Substitutions in an antibody Fv against a streptococcal DUF4274 protein

The target was a DUF4274 domain-containing protein from Streptococcus.

Target sequence: MEAIEIVKNLLETEDLDMFSKIISDVSSEEILYLFVCNFNYDGNIDKLYYIINHSLCSRNIALKIFYLLDGYSFLLGDLDNFSDQSVPLLLDRIYTGLVSNDFSKGNIEIQSEFTKVQIYKLKKLDFNIPTDILFGIEGNFIDSTL

Starting heavy chain (HC) and light chain (LC), each numbered sequentially: VH: QVQLQESGPGLVKPSETLSLTCTVSGFSLKSPSVHWVRQAPGKGLEWLGVIFSSGSPLYNTPFTSRLTISVDTSKNQFSLKLSSVTAADTAVYYCARLSEPGSDHWGQGTLVTVSS VL: EIVLTQSPDFQSVTPKEKVTITCRASQSIFTTLHWYQQKPDQSPKLLIKHAKFLQSGIPSRFSGSGSGTDFTLTINSLEAEDAATYYCQQGYSLPLTFGQGTKLEIK

Every structure and outcome here was a computer prediction, and none was measured at the bench.

Trial 1. We began with HC Phe52Asp and HC Ser56Ile, both in CDR-H2. The phenylalanine had rested against target Phe74, Leu79 and Asp92, while the serine grazed target Phe74, Leu76 and Gly77. In the prediction, the pair seemed to hurt binding badly, and no reliable pose emerged. A carboxylate may have been unwelcome beside hydrophobic residues and another acid, although neither substitution was tested alone. The starting design remained our baseline, the best so far.

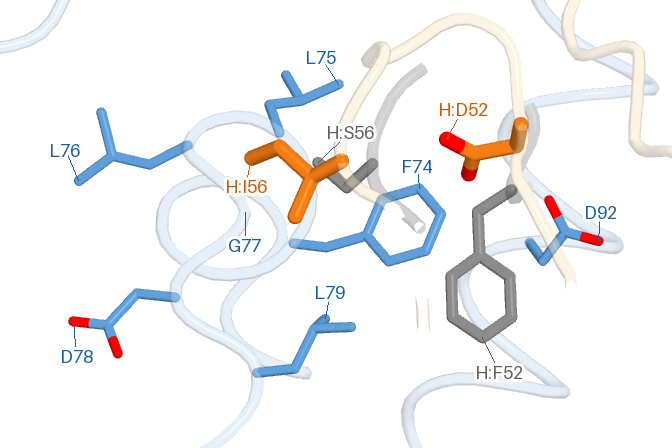
HC Phe52Asp and Ser56Ile are overlaid on the earlier pose near target Phe74, Leu79 and Asp92, with old side chains gray, new ones orange and target residues blue. Dashes in these pictures mark polar contacts in a single prediction; a bond that most other predictions lack is treated as absent in the text.

Trial 2. Next came HC Ser54Ala and HC Pro57Met, in the same loop. The serine had touched target Phe74 and Leu75, and the proline just reached target Leu79. The modelled interaction kept roughly the baseline's strength, so neither was retained. The alanine added target Tyr95, but HC Glu100 lost a backbone hydrogen bond to target Arg93. Gains and losses perhaps cancelled.

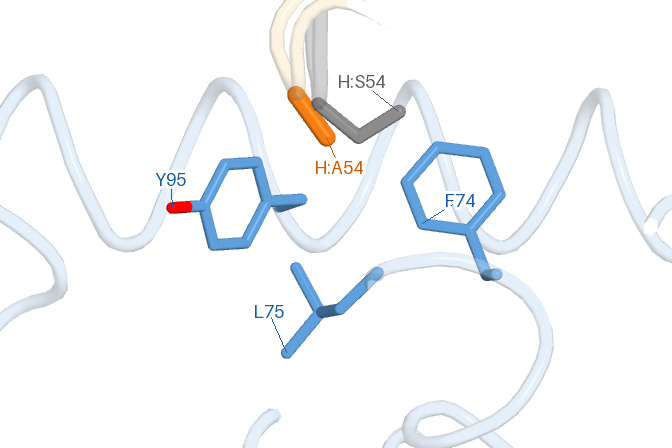
HC Ser54Ala is shown with target Phe74, Leu75 and Tyr95.

Trial 3. HC Ser56Gln replaced the serine that skimmed target Phe74, Leu76 and Gly77. The verdict was a predicted gain, making this the baseline. Glutamine settled against target Leu76 and Gly77, presumably because its longer polar side chain spanned the gap.

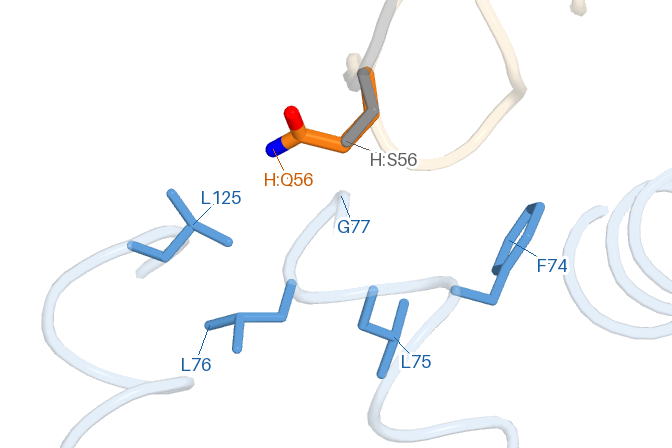
HC Ser56Gln is shown with target Phe74, Leu76 and Gly77.

Trial 4. We turned to LC Phe30Ile in CDR-L1 and LC Leu94Tyr in CDR-L3. The phenylalanine had touched target Asn44. The leucine had lain against target Gln85, Pro88 and Leu89, sharing a backbone hydrogen bond with the first. The pair probably improved binding, by the prediction, and both entered the baseline. Isoleucine met target Asp46 and Tyr49, while tyrosine kept the backbone bond and covered target Pro88 and Leu89, a plausible seat for a ring. The pose also shifted and HC Ser53 lost its hydrogen bonds to target Asp92, so credit was hard to assign.

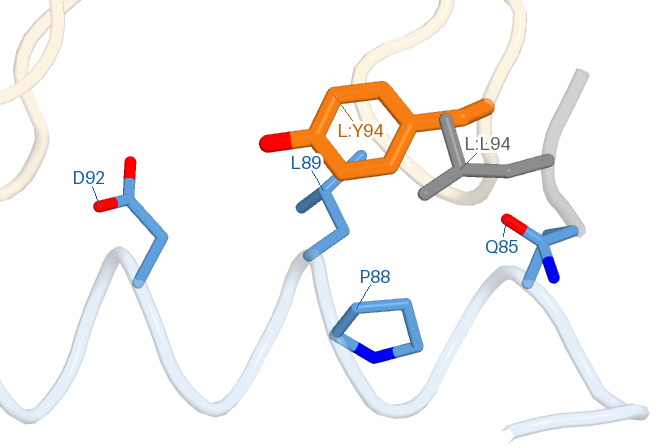
LC Leu94Tyr is shown with target Gln85, Pro88 and Leu89.

Trial 5. LC Ile30Tyr exchanged the isoleucine lying against target Asp46 and Tyr49. The computed consequence was much weaker binding, and isoleucine stayed. The ring touched target Leu16 and Asp46 but left Tyr49, and HC Glu100 stopped packing against target Arg93. Perhaps a ring tipped with a hydroxyl was difficult to seat here.

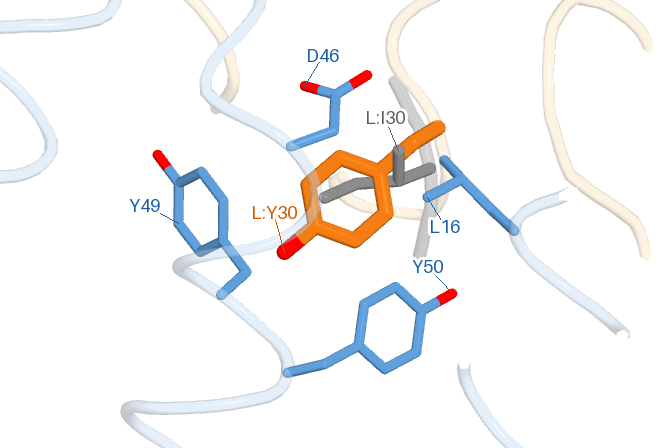
LC Ile30Tyr is shown with target Leu16, Asp46, Tyr49 and Tyr50.

Trial 6. LC Tyr92Met and LC Leu96Ala came together in CDR-L3. The tyrosine had contacted target Asp46 and Ser86, hydrogen bonding to the acid, and the leucine had brushed target Leu89. The pair appeared to damage predicted binding severely, gave no dependable pose and was dropped. Methionine had no hydroxyl to offer the acid, and alanine may have left a cavity. Either could have mattered.

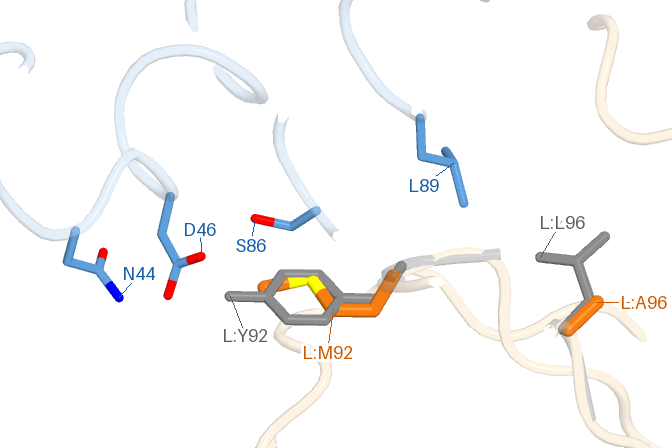
LC Tyr92Met and Leu96Ala are overlaid on the earlier pose near target Asp46, Ser86 and Leu89.

Trial 7. HC Phe52Thr removed the ring facing target Phe74, Leu79 and Asp92, while LC Ile30Phe added one facing target Asp46 and Tyr49. The predicted interaction was about as strong as the baseline, which stood. Threonine lost target Leu79, but the new phenylalanine added target Leu16 and Tyr50, and HC Ser53 again bonded to target Asp92. Those gains may have offset the lost ring.

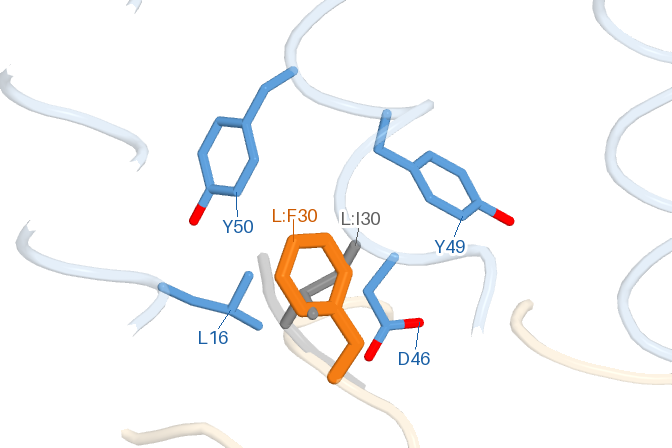
LC Ile30Phe is shown with target Leu16, Asp46, Tyr49 and Tyr50.

Trial 8. HC Leu58Met altered a CDR-H2 residue in glancing contact with target Leu79 and Gln85. The computed verdict was neutral, and leucine stayed. Methionine touched the same pair just as lightly, suggesting that this edge accepted either hydrophobic side chain.

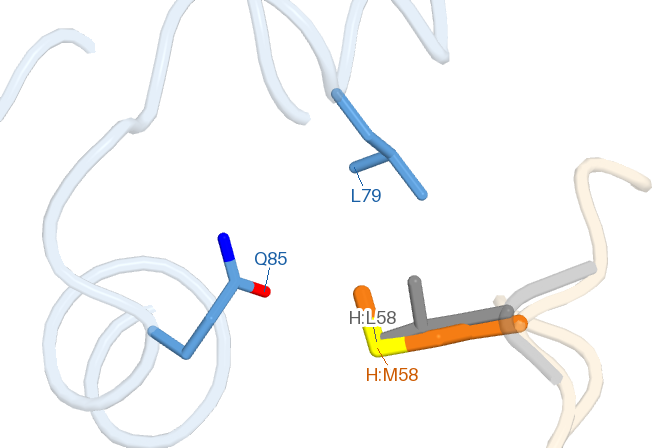
HC Leu58Met is shown with target Leu79 and Gln85.

Trial 9. HC Pro57Ala was paired with LC Ile30Phe. The proline had grazed target Leu79, and the isoleucine had met target Asp46 and Tyr49. As modelled, they probably impaired binding, and both were set aside. Alanine made no lasting contact, phenylalanine lay against target Asn44 and Asp46 without Tyr49, and LC Tyr92 lost its hold on target Asp46. That disruption, or a loop loosened without proline, might explain the result.

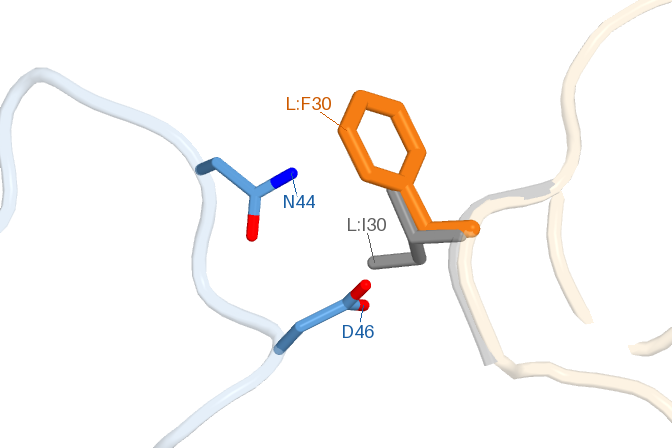
LC Ile30Phe is shown near target Asn44 and Asp46, with the old binder overlaid on the new pose.

Trial 10. HC Pro32Asn, in CDR-H1, also accompanied LC Ile30Phe. This proline had only brushed target Thr96, with the isoleucine again on target Asp46 and Tyr49. The predicted consequence was essentially preserved binding, leaving the baseline unchanged. Asparagine made equally faint contact, while phenylalanine kept target Asp46 and Tyr49 and added Leu16 and Tyr50. The ring seemed tolerable when it held on to target Tyr49.

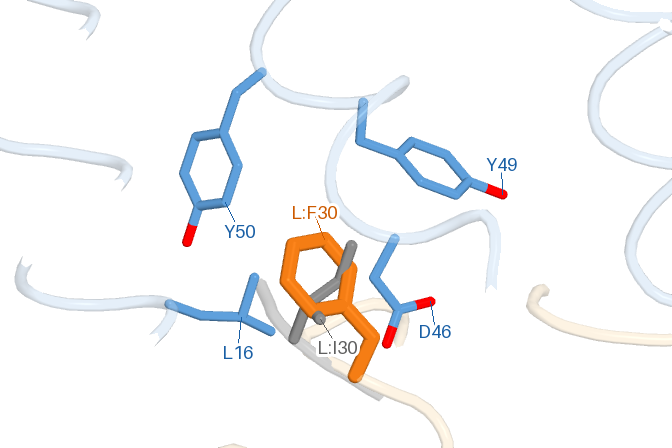
LC Ile30Phe is drawn among target Leu16, Asp46, Tyr49 and Tyr50.

Trial 11. Back in CDR-H2 came HC Ser53Thr and HC Ser54Val. The first serine had contacted target Tyr95 and Phe127, and the second had skimmed target Phe74 through Gly77, plus Phe127. The pair seemed to hurt modelled binding greatly and was discarded. Threonine kept only target Tyr95, and valine met target Leu125. Two adjacent branched side chains may have crowded the turn, though the contacts hardly explained so large a loss.

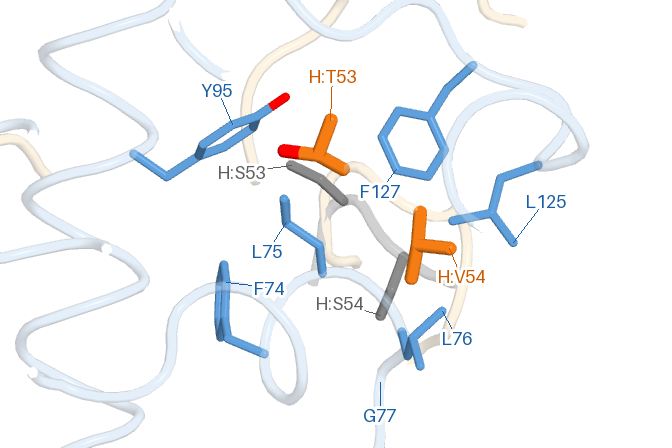
HC Ser53Thr and Ser54Val are shown with target Phe74, Tyr95, Leu125 and Phe127.

Trial 12. HC Phe52Leu was combined with HC Glu100Tyr in CDR-H3. The phenylalanine had covered target Phe74, Leu79 and Asp92, and the glutamate had formed a salt bridge with target Arg93. The computed interaction lost strength against the baseline, which was kept. Leucine retained only target Asp92, and tyrosine lay against target Ile52 and Arg93 with no charge to pair. Either loss may have outweighed the hydrogen bonds that HC Ser53 regained.

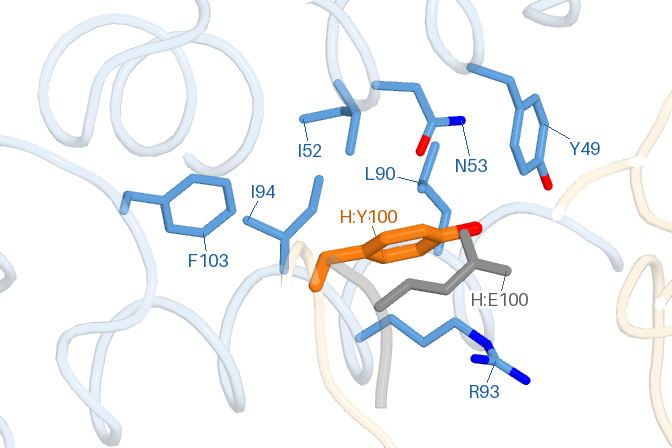
HC Glu100Tyr is shown near target Ile52 and Arg93, with the old binder overlaid on the new pose.

Trial 13. LC Tyr94Ile changed the residue that covered target Pro88 and Leu89 and bonded to the backbone of target Gln85. The verdict was a predicted loss, so tyrosine stayed. Isoleucine preserved the bond and the contact with target Leu89 but missed Pro88, suggesting that the ring's breadth mattered.

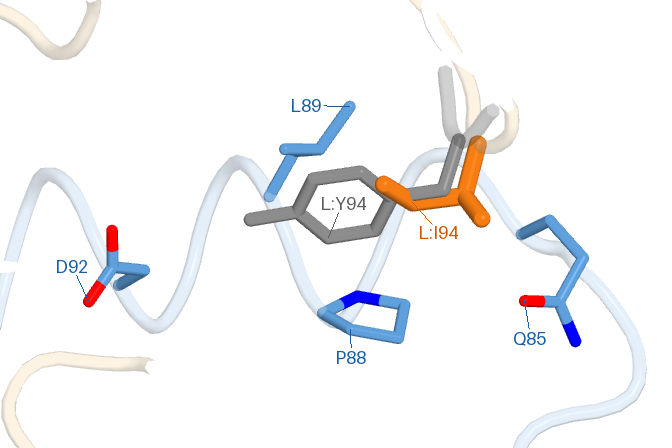
LC Tyr94Ile is shown with target Gln85, Pro88 and Leu89.

Trial 14. HC Phe52Thr and LC Tyr94Leu replaced two rings, the first on target Phe74, Leu79 and Asp92, the second on target Pro88 and Leu89. By the prediction, this probably impaired binding severely, and neither was kept. Threonine held only target Asp92, and leucine only target Leu89, without the backbone bond to Gln85. Since the threonine had been tolerated in trial 7, thinning both patches at once may have been the problem.

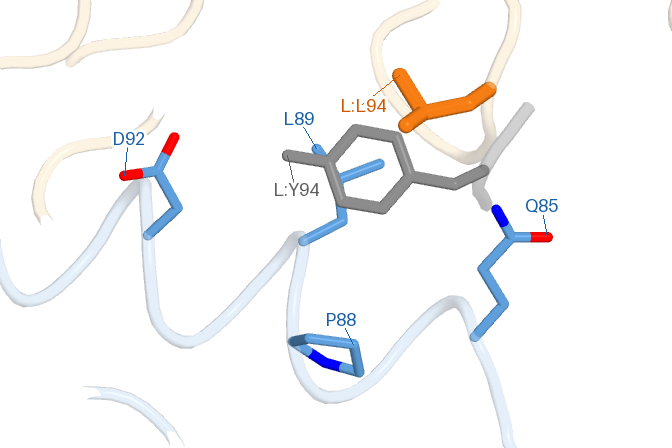
LC Tyr94Leu is shown with target Gln85, Pro88 and Leu89.

Trial 15. HC Pro32Tyr came with HC Gln56Ser. The proline had scarcely reached target Thr96, and the glutamine had rested on target Gly77 and Leu79. The predicted consequence was strengthened binding, and both joined the baseline. Tyrosine packed against target Thr96, while serine kept glutamine's contacts and hydrogen bonded to the backbone of target Gly77. Glutamine had beaten serine in trial 3, hinting that the ring helped, but the pose had since shifted and neither substitution was isolated here.

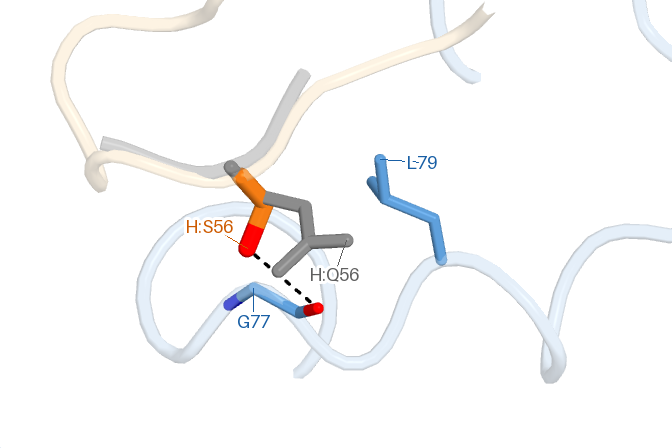
HC Gln56Ser is shown with target Gly77 and Leu79.

That variant was the best overall, with predicted binding far better than the start. It differed from the start by HC Pro32Tyr, LC Phe30Ile and LC Leu94Tyr.

Final sequences: VH: QVQLQESGPGLVKPSETLSLTCTVSGFSLKSYSVHWVRQAPGKGLEWLGVIFSSGSPLYNTPFTSRLTISVDTSKNQFSLKLSSVTAADTAVYYCARLSEPGSDHWGQGTLVTVSS VL: EIVLTQSPDFQSVTPKEKVTITCRASQSIITTLHWYQQKPDQSPKLLIKHAKFLQSGIPSRFSGSGSGTDFTLTINSLEAEDAATYYCQQGYSYPLTFGQGTKLEIK

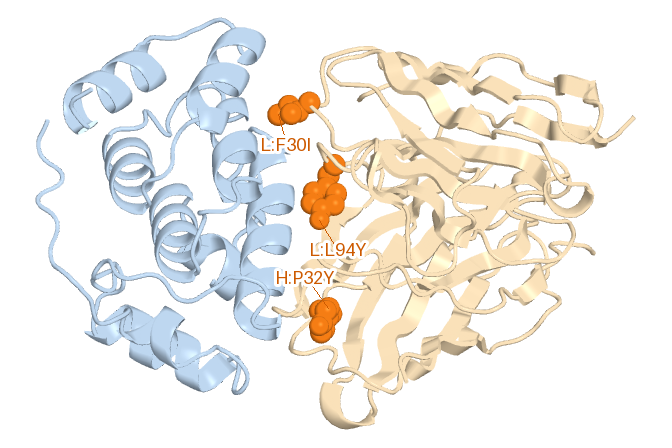
The whole final complex is shown with the target pale blue, the binder pale orange and side chains that differ from the start as orange spheres.

So what did this target want? On the light chain, the predictions favored LC Ile30 against target Asp46, Tyr49 and Tyr50, LC Tyr92 hydrogen bonding to target Asp46, and the broad ring of LC Tyr94 over target Pro88 and Leu89. On the heavy chain, they favored designs with aromatic HC Phe52 on target Phe74 and Leu79, aromatic HC Tyr32 on target Thr96, and acidic HC Glu100 opposite target Arg93. Small polar HC Ser33 and HC Ser56 supplied hydrogen bonds to target Asp92 and Gly77, respectively, while HC position 58 accepted leucine or methionine.

The predictions disfavored tyrosine at LC position 30 and isoleucine at LC position 94. On the less certain evidence of paired substitutions, they also argued against an acid at HC position 52, branching at both HC positions 53 and 54, and giving up LC Tyr92 or the HC Glu100 salt bridge.